# An antibody against the arginine-rich helical face of YxiB

An arginine projects from the middle of a helix in YxiB, a protein from Bacilli, and both chains of an antibody Fv close around it. Other arginines and a tyrosine stand nearby, giving a surface of positive charges carried on long side chains that can also be packed against. The structures here are computed, and every change in binding is a prediction rather than a measurement.

Target sequence: MHSEMLLHSVKADLHEKQEQIHQLKRVLHEIRQIKHDFSEAQHLIHRPHLNREAWRGTHAERFEDIREGMNKAYQQIKSDQVSGIIESIEGKIHSLEGDVYSIRRQITRIEHEIEKEKHKK

Starting Fv: VH: QVQLVESGGGVVRPGRSLRLSCAASGFTLSSSDMNWVRQAPGKGLEWVAYINYDGSVKMYRDSVKGRFTISRDDSKNTLYLQMNSLRTEDTAVYYCARASNGDDDSDYFYGAMDVWGLGTTVTVSS VL: DIVMTQSPLSLSVTPGEPASISCRSSQSRSGTISNPDLDWYLQKPGHSPQLLIYLGDILYSGVPDRFSGSGSGTEYTLKISRVEAEDVGVYYCMQGLQPSPTFGQGTKLEIK

Modelled complex:
């Protein structure tokens, strides 16, 4: 029957979208772990500690300028690049979740039409 | 007899939190998709959140994203809505609603909310 | 977001006469088959909503067959062939999850 072939095709599409969601959630978990690890490593920028009594003058000022620049670059990567990727993946997952729900309702409609056809004969 | 009973509503100040519960009886929650729907006083129905039968899919209206969390505990046959950073605009009667058949024909997905709870009132005011 | 616009917003009907409520969506939904992703609910005074019709025209179990749904694309209609006193309440249409479920504003049905 045409409706039964359609049902099979729509169920295959459902399965494919569910697999895409699964794979994206796995990737999202890994990227969130990378963001966490990157944030934990950020404290290394503040080592070694510079004692003002033993370390001062032009060299100390340059070292602190370099440290400040490293900290700013670190924040830019974390906030602008990694967080942007996370938001993009979350947006795609949301879109796919809507598709899954809609396809499940289509399956219900097709199954209703198949059952209705059985009772007409 | 299938039934949904909400609890956990109350009067709170803006910025506070509440946790709503929805106890299911007469059917197994683990076979059903679930929704939260709210209705502000004198207003229409407004969808809030959705969770599918195994909790792998959760969806929220934009105005509550990041503040509200839908969850389920199938061992207790209970649906939850954690509401954080509450606003006066969240004042409403909150309904939970079932969106699946939940019986021996569990593969048959209605998609529509066929069983509704009695509602629990949330009032957010200073 | 899909906006669901109901008309009329209020309806007063003589018992035994027909009634018609329309619901228009801001976007057409299309899928593998052309079917409406639209449900109809009734909220009687002092009660929780109850499902009448799902997926455009499928009558929910226990709902009297004087209720019917029709429509496609952006236009959907709920019809009551003969209004009875128990039909009083507010009728809502609702579209599915993409991008998120949205209800119409409601249509209040009253008896003359």
């Amino acid at each position: 029957m045409h409706s039964e072939m359609l049902l099979h095709s729509v169920k295959a599409d459902l399965h494919e979208k569910q697999e895409q969601i699964h794979q994206l959630k796995r990737v999202l978990h890994e990227i969130r772990q990378i963001k966490h690890d990157f944030s934990e490593a950020q404290h290394l920028i503040h080592r070694p500690h510079l004692n003002r009594e033993a370390w001062r003058g032009t060299h100390a000022e340059r070292f602190e300028d370099i440290r400040e620049g490293m900290n700013k670059a670190y924040q830019q990567i974390k906030s602008d690049q990694v967080s942007g990727i996370i938001e993009s993946i979350e947006g795609k997952i949301h879109s796919l979740e809507g598709d899954v729900y809609s396809i499940r309702r289509q399956i219900t409609r097709i199954e209703h039409e198949i059952e209705k056809e059985k009772h007409k004969k | 007899q299938v039934q949904l009973v909400e609890s956990g509503g109350g009067v709170v100040r803006p910025g506070r939190s509440l946790r709503l519960s929805c106890a299911a009886s007469g059917f197994t929650l683990s076979s059903s998709d679930m929704n939260w729907v709210r209705q502000a006083p004198g207003k229409g129905l407004e969808w809030v959140a959705y969770i599918n039968y195994d909790g792998s899919v959760k969806m929220y209206r934009d105005s509550v994203k990041g503040r509200f969390t839908i969850s389920r505990d199938d061992s207790k046959n209970t649906l939850y809505l954690q509401m954080n950073s509450l606003r006066t605009e969240d004042t409403a009667v909150y309904y939970c609603a079932r969106a699946s058949n939940g019986d021996d024909d569990s593969d048959y997905f209605y998609g529509a909310m066929d069983v509704w709870g009695l509602g629990t009132t949330v009032t957010v005011s200073s | 977001d899909i906006v669901m616009t109901q008309s009329p917003l209020s309806l007063s009907v003589t018992p035994g006469e027909p009634a018609s409520i329309s619901c228009r969506s801001s976007q057409s939904r299309s899928g593998t088959i052309s079917n409406p992703d639209l449900d109809w609910y009734l909220q009687k005074p002092g009660h929780s909503p109850q499902l009448l019709i799902y997926l455009g025209d499928i009558l929910y179990s226990g709902v009297p067959d004087r209720f019917s749904g029709s429509g496609s694309g952006t236009e959907y209609t709920l019809k009551i062939s003969r209004v009875e006193a128990e039909d009083v309440g507010v009728y809502y249409c609702m579209q599915g999850l993409q991008p998120s479920p949205t209800f119409g504003q409601g249509t209040k049905l009253e008896i003359k």

Antibody residues carry H: or L: for the heavy or light chain, and target residues have no prefix. Numbering is sequential along each chain, not by an antibody scheme. The central arginine is Arg105, with Tyr101, Arg104 and Arg109 around it. Each variant is made from the working design, meaning the best so far.

## Around Arg104 and Arg105

H:D33F is predicted to be damaging. H:Asp33, in CDR-H1, forms a salt bridge with Arg104, and with phenylalanine there the Fv cannot be placed reliably on the target. The likely cost is trading the arginine's charge partner for a bulky, neutral ring. The aspartate stays.

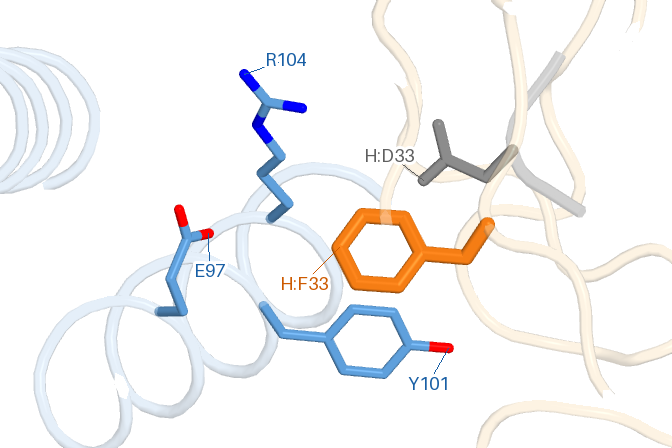
H:D33F beside Glu97, Tyr101 and Arg104, with the old side chain gray, the new one orange and target residues blue. Here and below, any dashes link polar atoms that lie close in one sampled model; the text follows the consensus of the predictions, so the two can differ.

The calculation also disfavors H:D107E/L:D39S. H:Asp107 in CDR-H3 has no persistent contact, whereas L:Asp39 in CDR-L1 makes a salt bridge with Arg105. The variant gives no dependable binding geometry. Loss of that bridge is the natural suspect, although neither edit is tested alone.

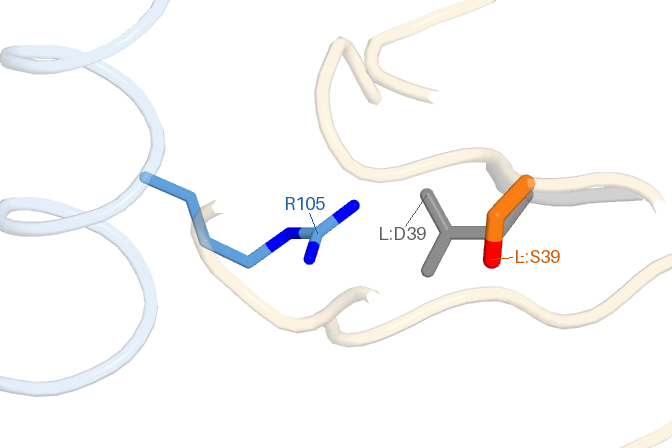
L:D39S near Arg105, with the variant laid onto the earlier design's pose.

H:Y110T is predicted to be tolerated, without gain. This CDR-H3 tyrosine only grazes Arg105 and Thr108, and the threonine makes a backbone hydrogen bond to Arg105. The ring appears dispensable here, but the working design is unchanged.

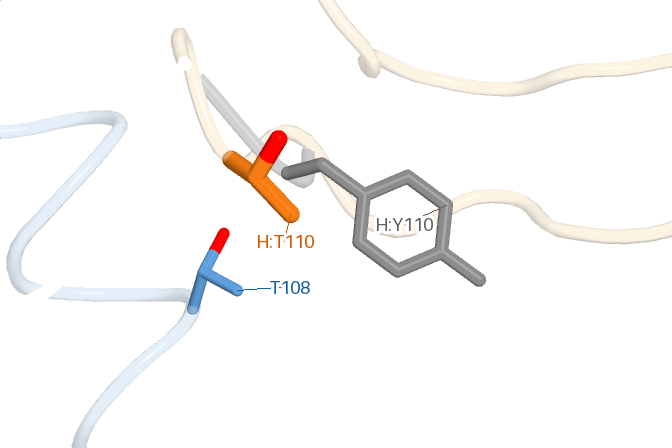
H:Y110T next to Thr108.

## The light-chain loops and the neighboring helix

With L:G31N/L:I33Y, both in CDR-L1, predicted binding stays about level. L:Gly31 has no regular partner, and the asparagine merely brushes Ser102. L:Ile33 lies against Leu6 and Ile110, while the tyrosine keeps Leu6 and exchanges Ile110 for Gln106. It looks like an even trade, and the pair is not kept.

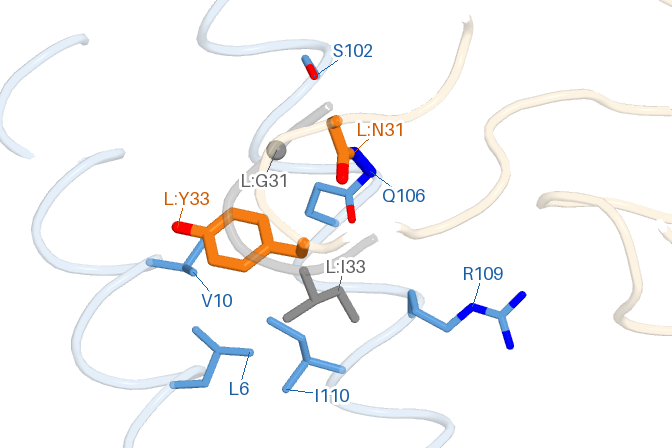
L:G31N/L:I33Y among Leu6, Ser102, Gln106 and Ile110.

L:P99F is favored by the calculation and enters the working design. The CDR-L3 proline makes no lasting contact, but phenylalanine reaches Gly98 and Tyr101, and H:Met59 gains packing against His94. A glycine leaves a shallow hollow on a helix, so the ring plausibly profits from covering that spot while resting against the tyrosine.

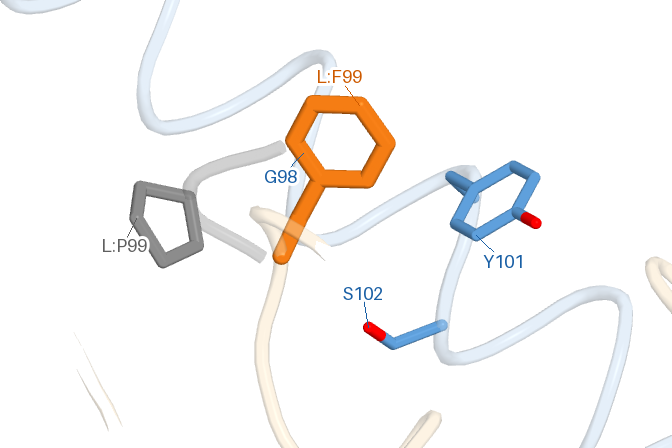
L:P99F with Gly98, Tyr101 and Ser102.

L:T32Y is predicted to be advantageous and is carried forward too. The CDR-L1 threonine does not engage the target. Tyrosine packs against Val10, Asp13 and Ile103, hydrogen-bonds to Asp13 and makes a backbone hydrogen bond to Gln106. Next door, L:Ile33 picks up Gln106 and Arg109, although H:Tyr50 leaves Tyr101. The gain probably comes from a ring large enough to span the N-terminal helix and the arginine-bearing one.

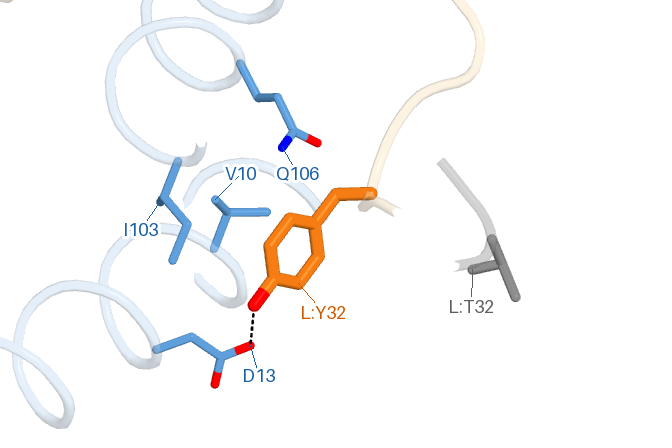
L:T32Y with Val10, Asp13, Ile103 and Gln106, the old binder laid onto the new pose.

The calculation is indifferent to L:D37G, which is not adopted. Glycine removes this CDR-L1 aspartate's packing and salt bridge with Arg105, and the loop also loses contacts from L:Arg29 to Gln106 and from L:Asn35 to Arg109. Meanwhile H:Tyr50 returns to Tyr101, and L:Leu97 gains a backbone hydrogen bond to Ser102. Either these gains compensate, or the bridge adds little while L:Asp39 serves the same arginine.

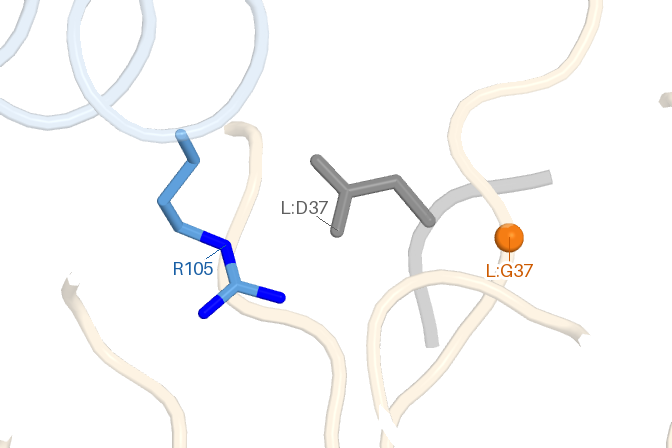
L:D37G beside Arg105.

## Packing around Glu97, Tyr101 and Val10

H:V57Y/H:F109Y is disfavored by the calculation. In CDR-H2, tyrosine lies against Glu97 just as valine does. In CDR-H3, H:Phe109 packs against Tyr101 and Arg104, but its replacement only skims Thr108. CDR-H2 also loses the backbone hydrogen bond from H:Ser56 to Lys25 and the packing of H:Met59 on Glu97. Both loops are disturbed, so the cost cannot be assigned to one edit.

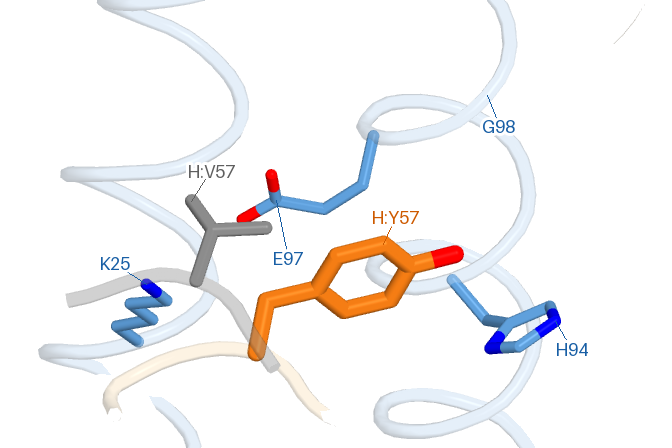
H:V57Y with Lys25, His94, Glu97 and Gly98.

For L:Y32K, the predicted effect is damaging. Lysine could in principle pair with Asp13, but it makes only glancing contact with Ser9, and the tyrosine's packing and hydrogen bonds disappear. L:Ile33 shifts from Gln106, Arg109 and Ile110 to Leu6. A flexible, charged chain seems a poor substitute for the ring, and the tyrosine is retained.

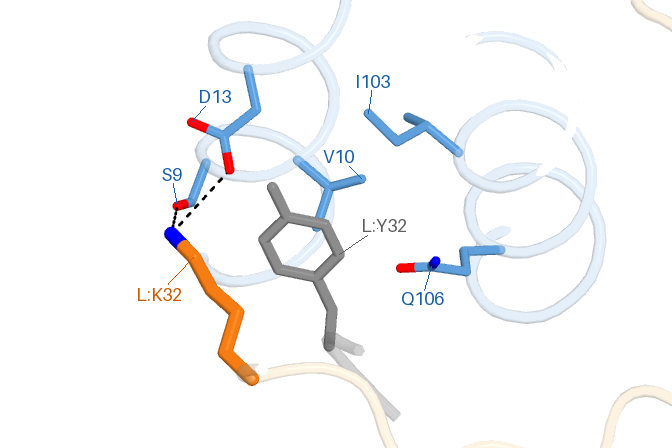
L:Y32K among Ser9, Val10, Asp13, Ile103 and Gln106.

The calculation favors L:P101L, which joins the working design. This CDR-L3 proline hardly reaches the target's Tyr101, whereas leucine packs against it. H:Tyr50 regains the same ring, and H:Phe109 adds contact with Arg105. The longer nonpolar side chain probably helps the two chains enclose the tyrosine.

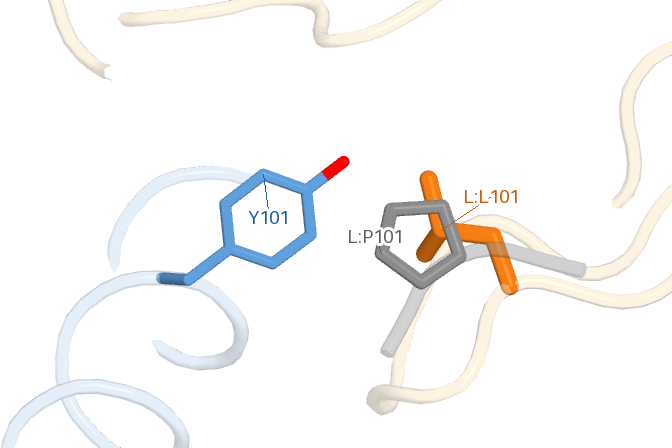
L:P101L beside the target's Tyr101.

## CDR-H3 over Thr108

H:Y110P is predicted to be tolerated but is not taken up. In the working design, H:Tyr110 now rests on Thr108 and makes a backbone hydrogen bond to Arg105. Proline preserves both and adds packing with Arg104 and Arg105, while H:Phe109 loses Tyr101, Arg105 and Thr108. One position apparently gains what its neighbor gives up.

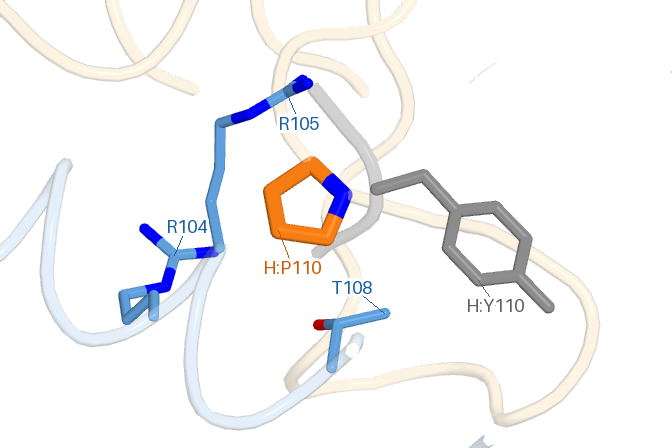
H:Y110P with Arg104, Arg105 and Thr108.

H:F109I likewise comes out neutral in the calculation, so phenylalanine stays. Its packing with Tyr101, Arg104 and Arg105 and its backbone hydrogen bond to Thr108 give way to a faint touch of isoleucine on Thr108. H:Tyr110 takes over the vacated packing, which suggests that these neighbors can cover for each other.

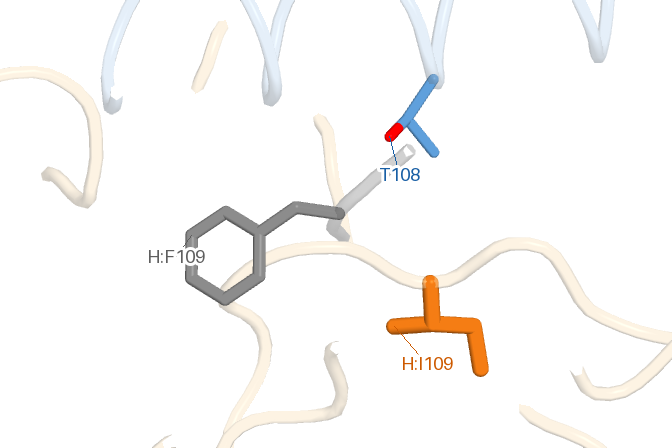
H:F109I near Thr108, with the old binder laid onto the new pose.

## The flanks of the site and Arg109

L:Y32F is predicted to be tolerated, with no advantage that would displace the tyrosine. Phenylalanine gives up the hydrogen bonds to Asp13 and Gln106, and packs against Leu6 and Val10 in place of Val10, Asp13 and Ile103. Set beside threonine and lysine, this implies that aromatic packing matters more here than the hydroxyl.

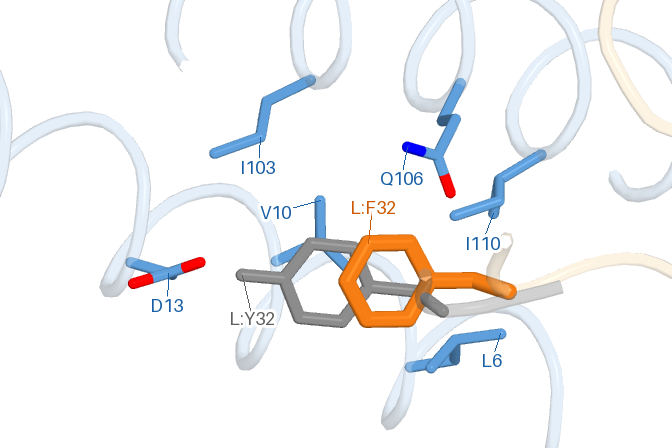
L:Y32F among Leu6, Val10, Asp13, Ile103 and Gln106.

H:M59N/L:D57M is predicted to be severely damaging. H:Met59 in CDR-H2 lies across His94 and Glu97, while the shorter, polar asparagine scarcely meets His94. In CDR-L2, methionine still touches Arg109 but cannot replace the salt bridge made by L:Asp57. L:Gly96 also loses its backbone hydrogen bond to Arg105, and new packing by L:Phe99 on His94, Glu97 and Gly98 does not rescue the variant. Either edit, or both, could be responsible, and neither is kept.

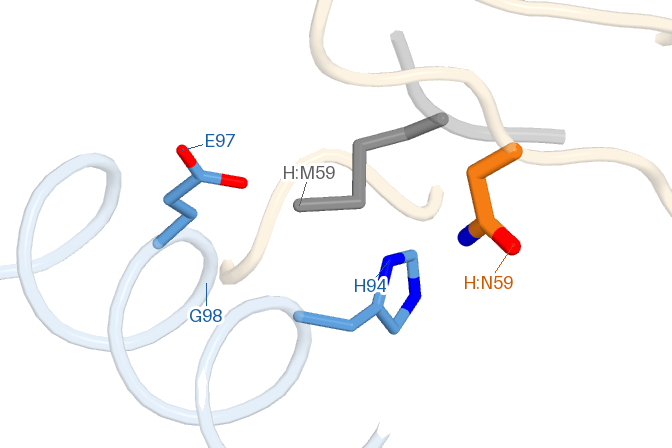
H:M59N with His94, Glu97 and Gly98.

L:P36K/L:D37I is favored by the calculation, and both CDR-L1 edits are carried forward. By now L:Asp37 is only marginally in contact with Arg105, and isoleucine packs along Arg105, Gln106 and Arg109. The proline has no stable contact, while lysine brings a positive charge close to Arg109. Elsewhere H:Asp107 approaches the like-charged Glu111, H:Phe109 loses its packing with Tyr101, Arg104 and Arg105, and H:Tyr110 gains Arg104. Since simply removing the aspartate with glycine is neutral, the added nonpolar surface is a plausible explanation, but the two edits are never separated.

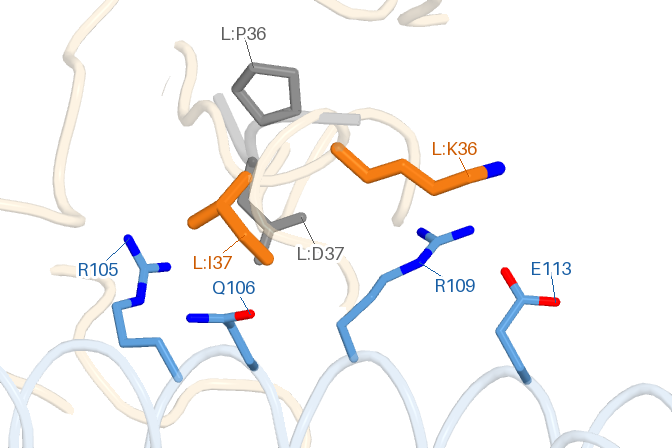
L:P36K/L:D37I with Arg105, Gln106, Arg109 and Glu113.

## The whole interface

The best design overall carries L:T32Y/L:P36K/L:D37I/L:P99F/L:P101L with an unchanged heavy chain. It is predicted to bind far better than the start, and its interface is modelled with confidence.

Final Fv: VH: QVQLVESGGGVVRPGRSLRLSCAASGFTLSSSDMNWVRQAPGKGLEWVAYINYDGSVKMYRDSVKGRFTISRDDSKNTLYLQMNSLRTEDTAVYYCARASNGDDDSDYFYGAMDVWGLGTTVTVSS VL: DIVMTQSPLSLSVTPGEPASISCRSSQSRSGYISNKILDWYLQKPGHSPQLLIYLGDILYSGVPDRFSGSGSGTEYTLKISRVEAEDVGVYYCMQGLQFSLTFGQGTKLEIK

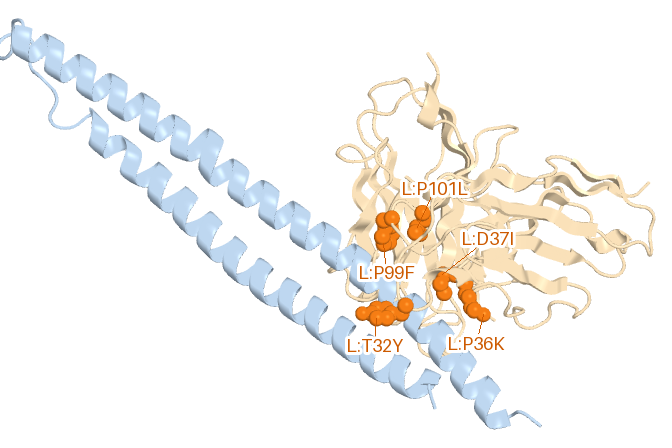
The final complex, with the target pale blue, the binder pale orange and side chains that differ from the start as orange spheres.

Against this target, the predictions favor selected charge pairs surrounded by nonpolar packing. They support keeping L:Asp39 opposite Arg105, L:Asp57 opposite Arg109 and the long side chain of H:Met59 across His94 and Glu97, though the evidence for each comes from paired edits. H:Asp33 is preferred to phenylalanine, even though its initial bridge to Arg104 is not among the final contacts.

For packing, they favor an aromatic ring at L:32 against Val10, and an aromatic at L:99 with a leucine at L:101 near Tyr101. They also favor isoleucine at L:37 along Arg105 and Arg109, tested only with lysine at L:36. H:109 and H:110 are more permissive, accepting the single edits tried without improving.

The changes to avoid are a lysine in place of the L:32 ring, tyrosines together at H:57 and H:109, and edits that strip the aspartates from H:33, L:39 or L:57. Not every acid beside an arginine is needed, however: L:Asp37 can go at no evident cost to predicted binding.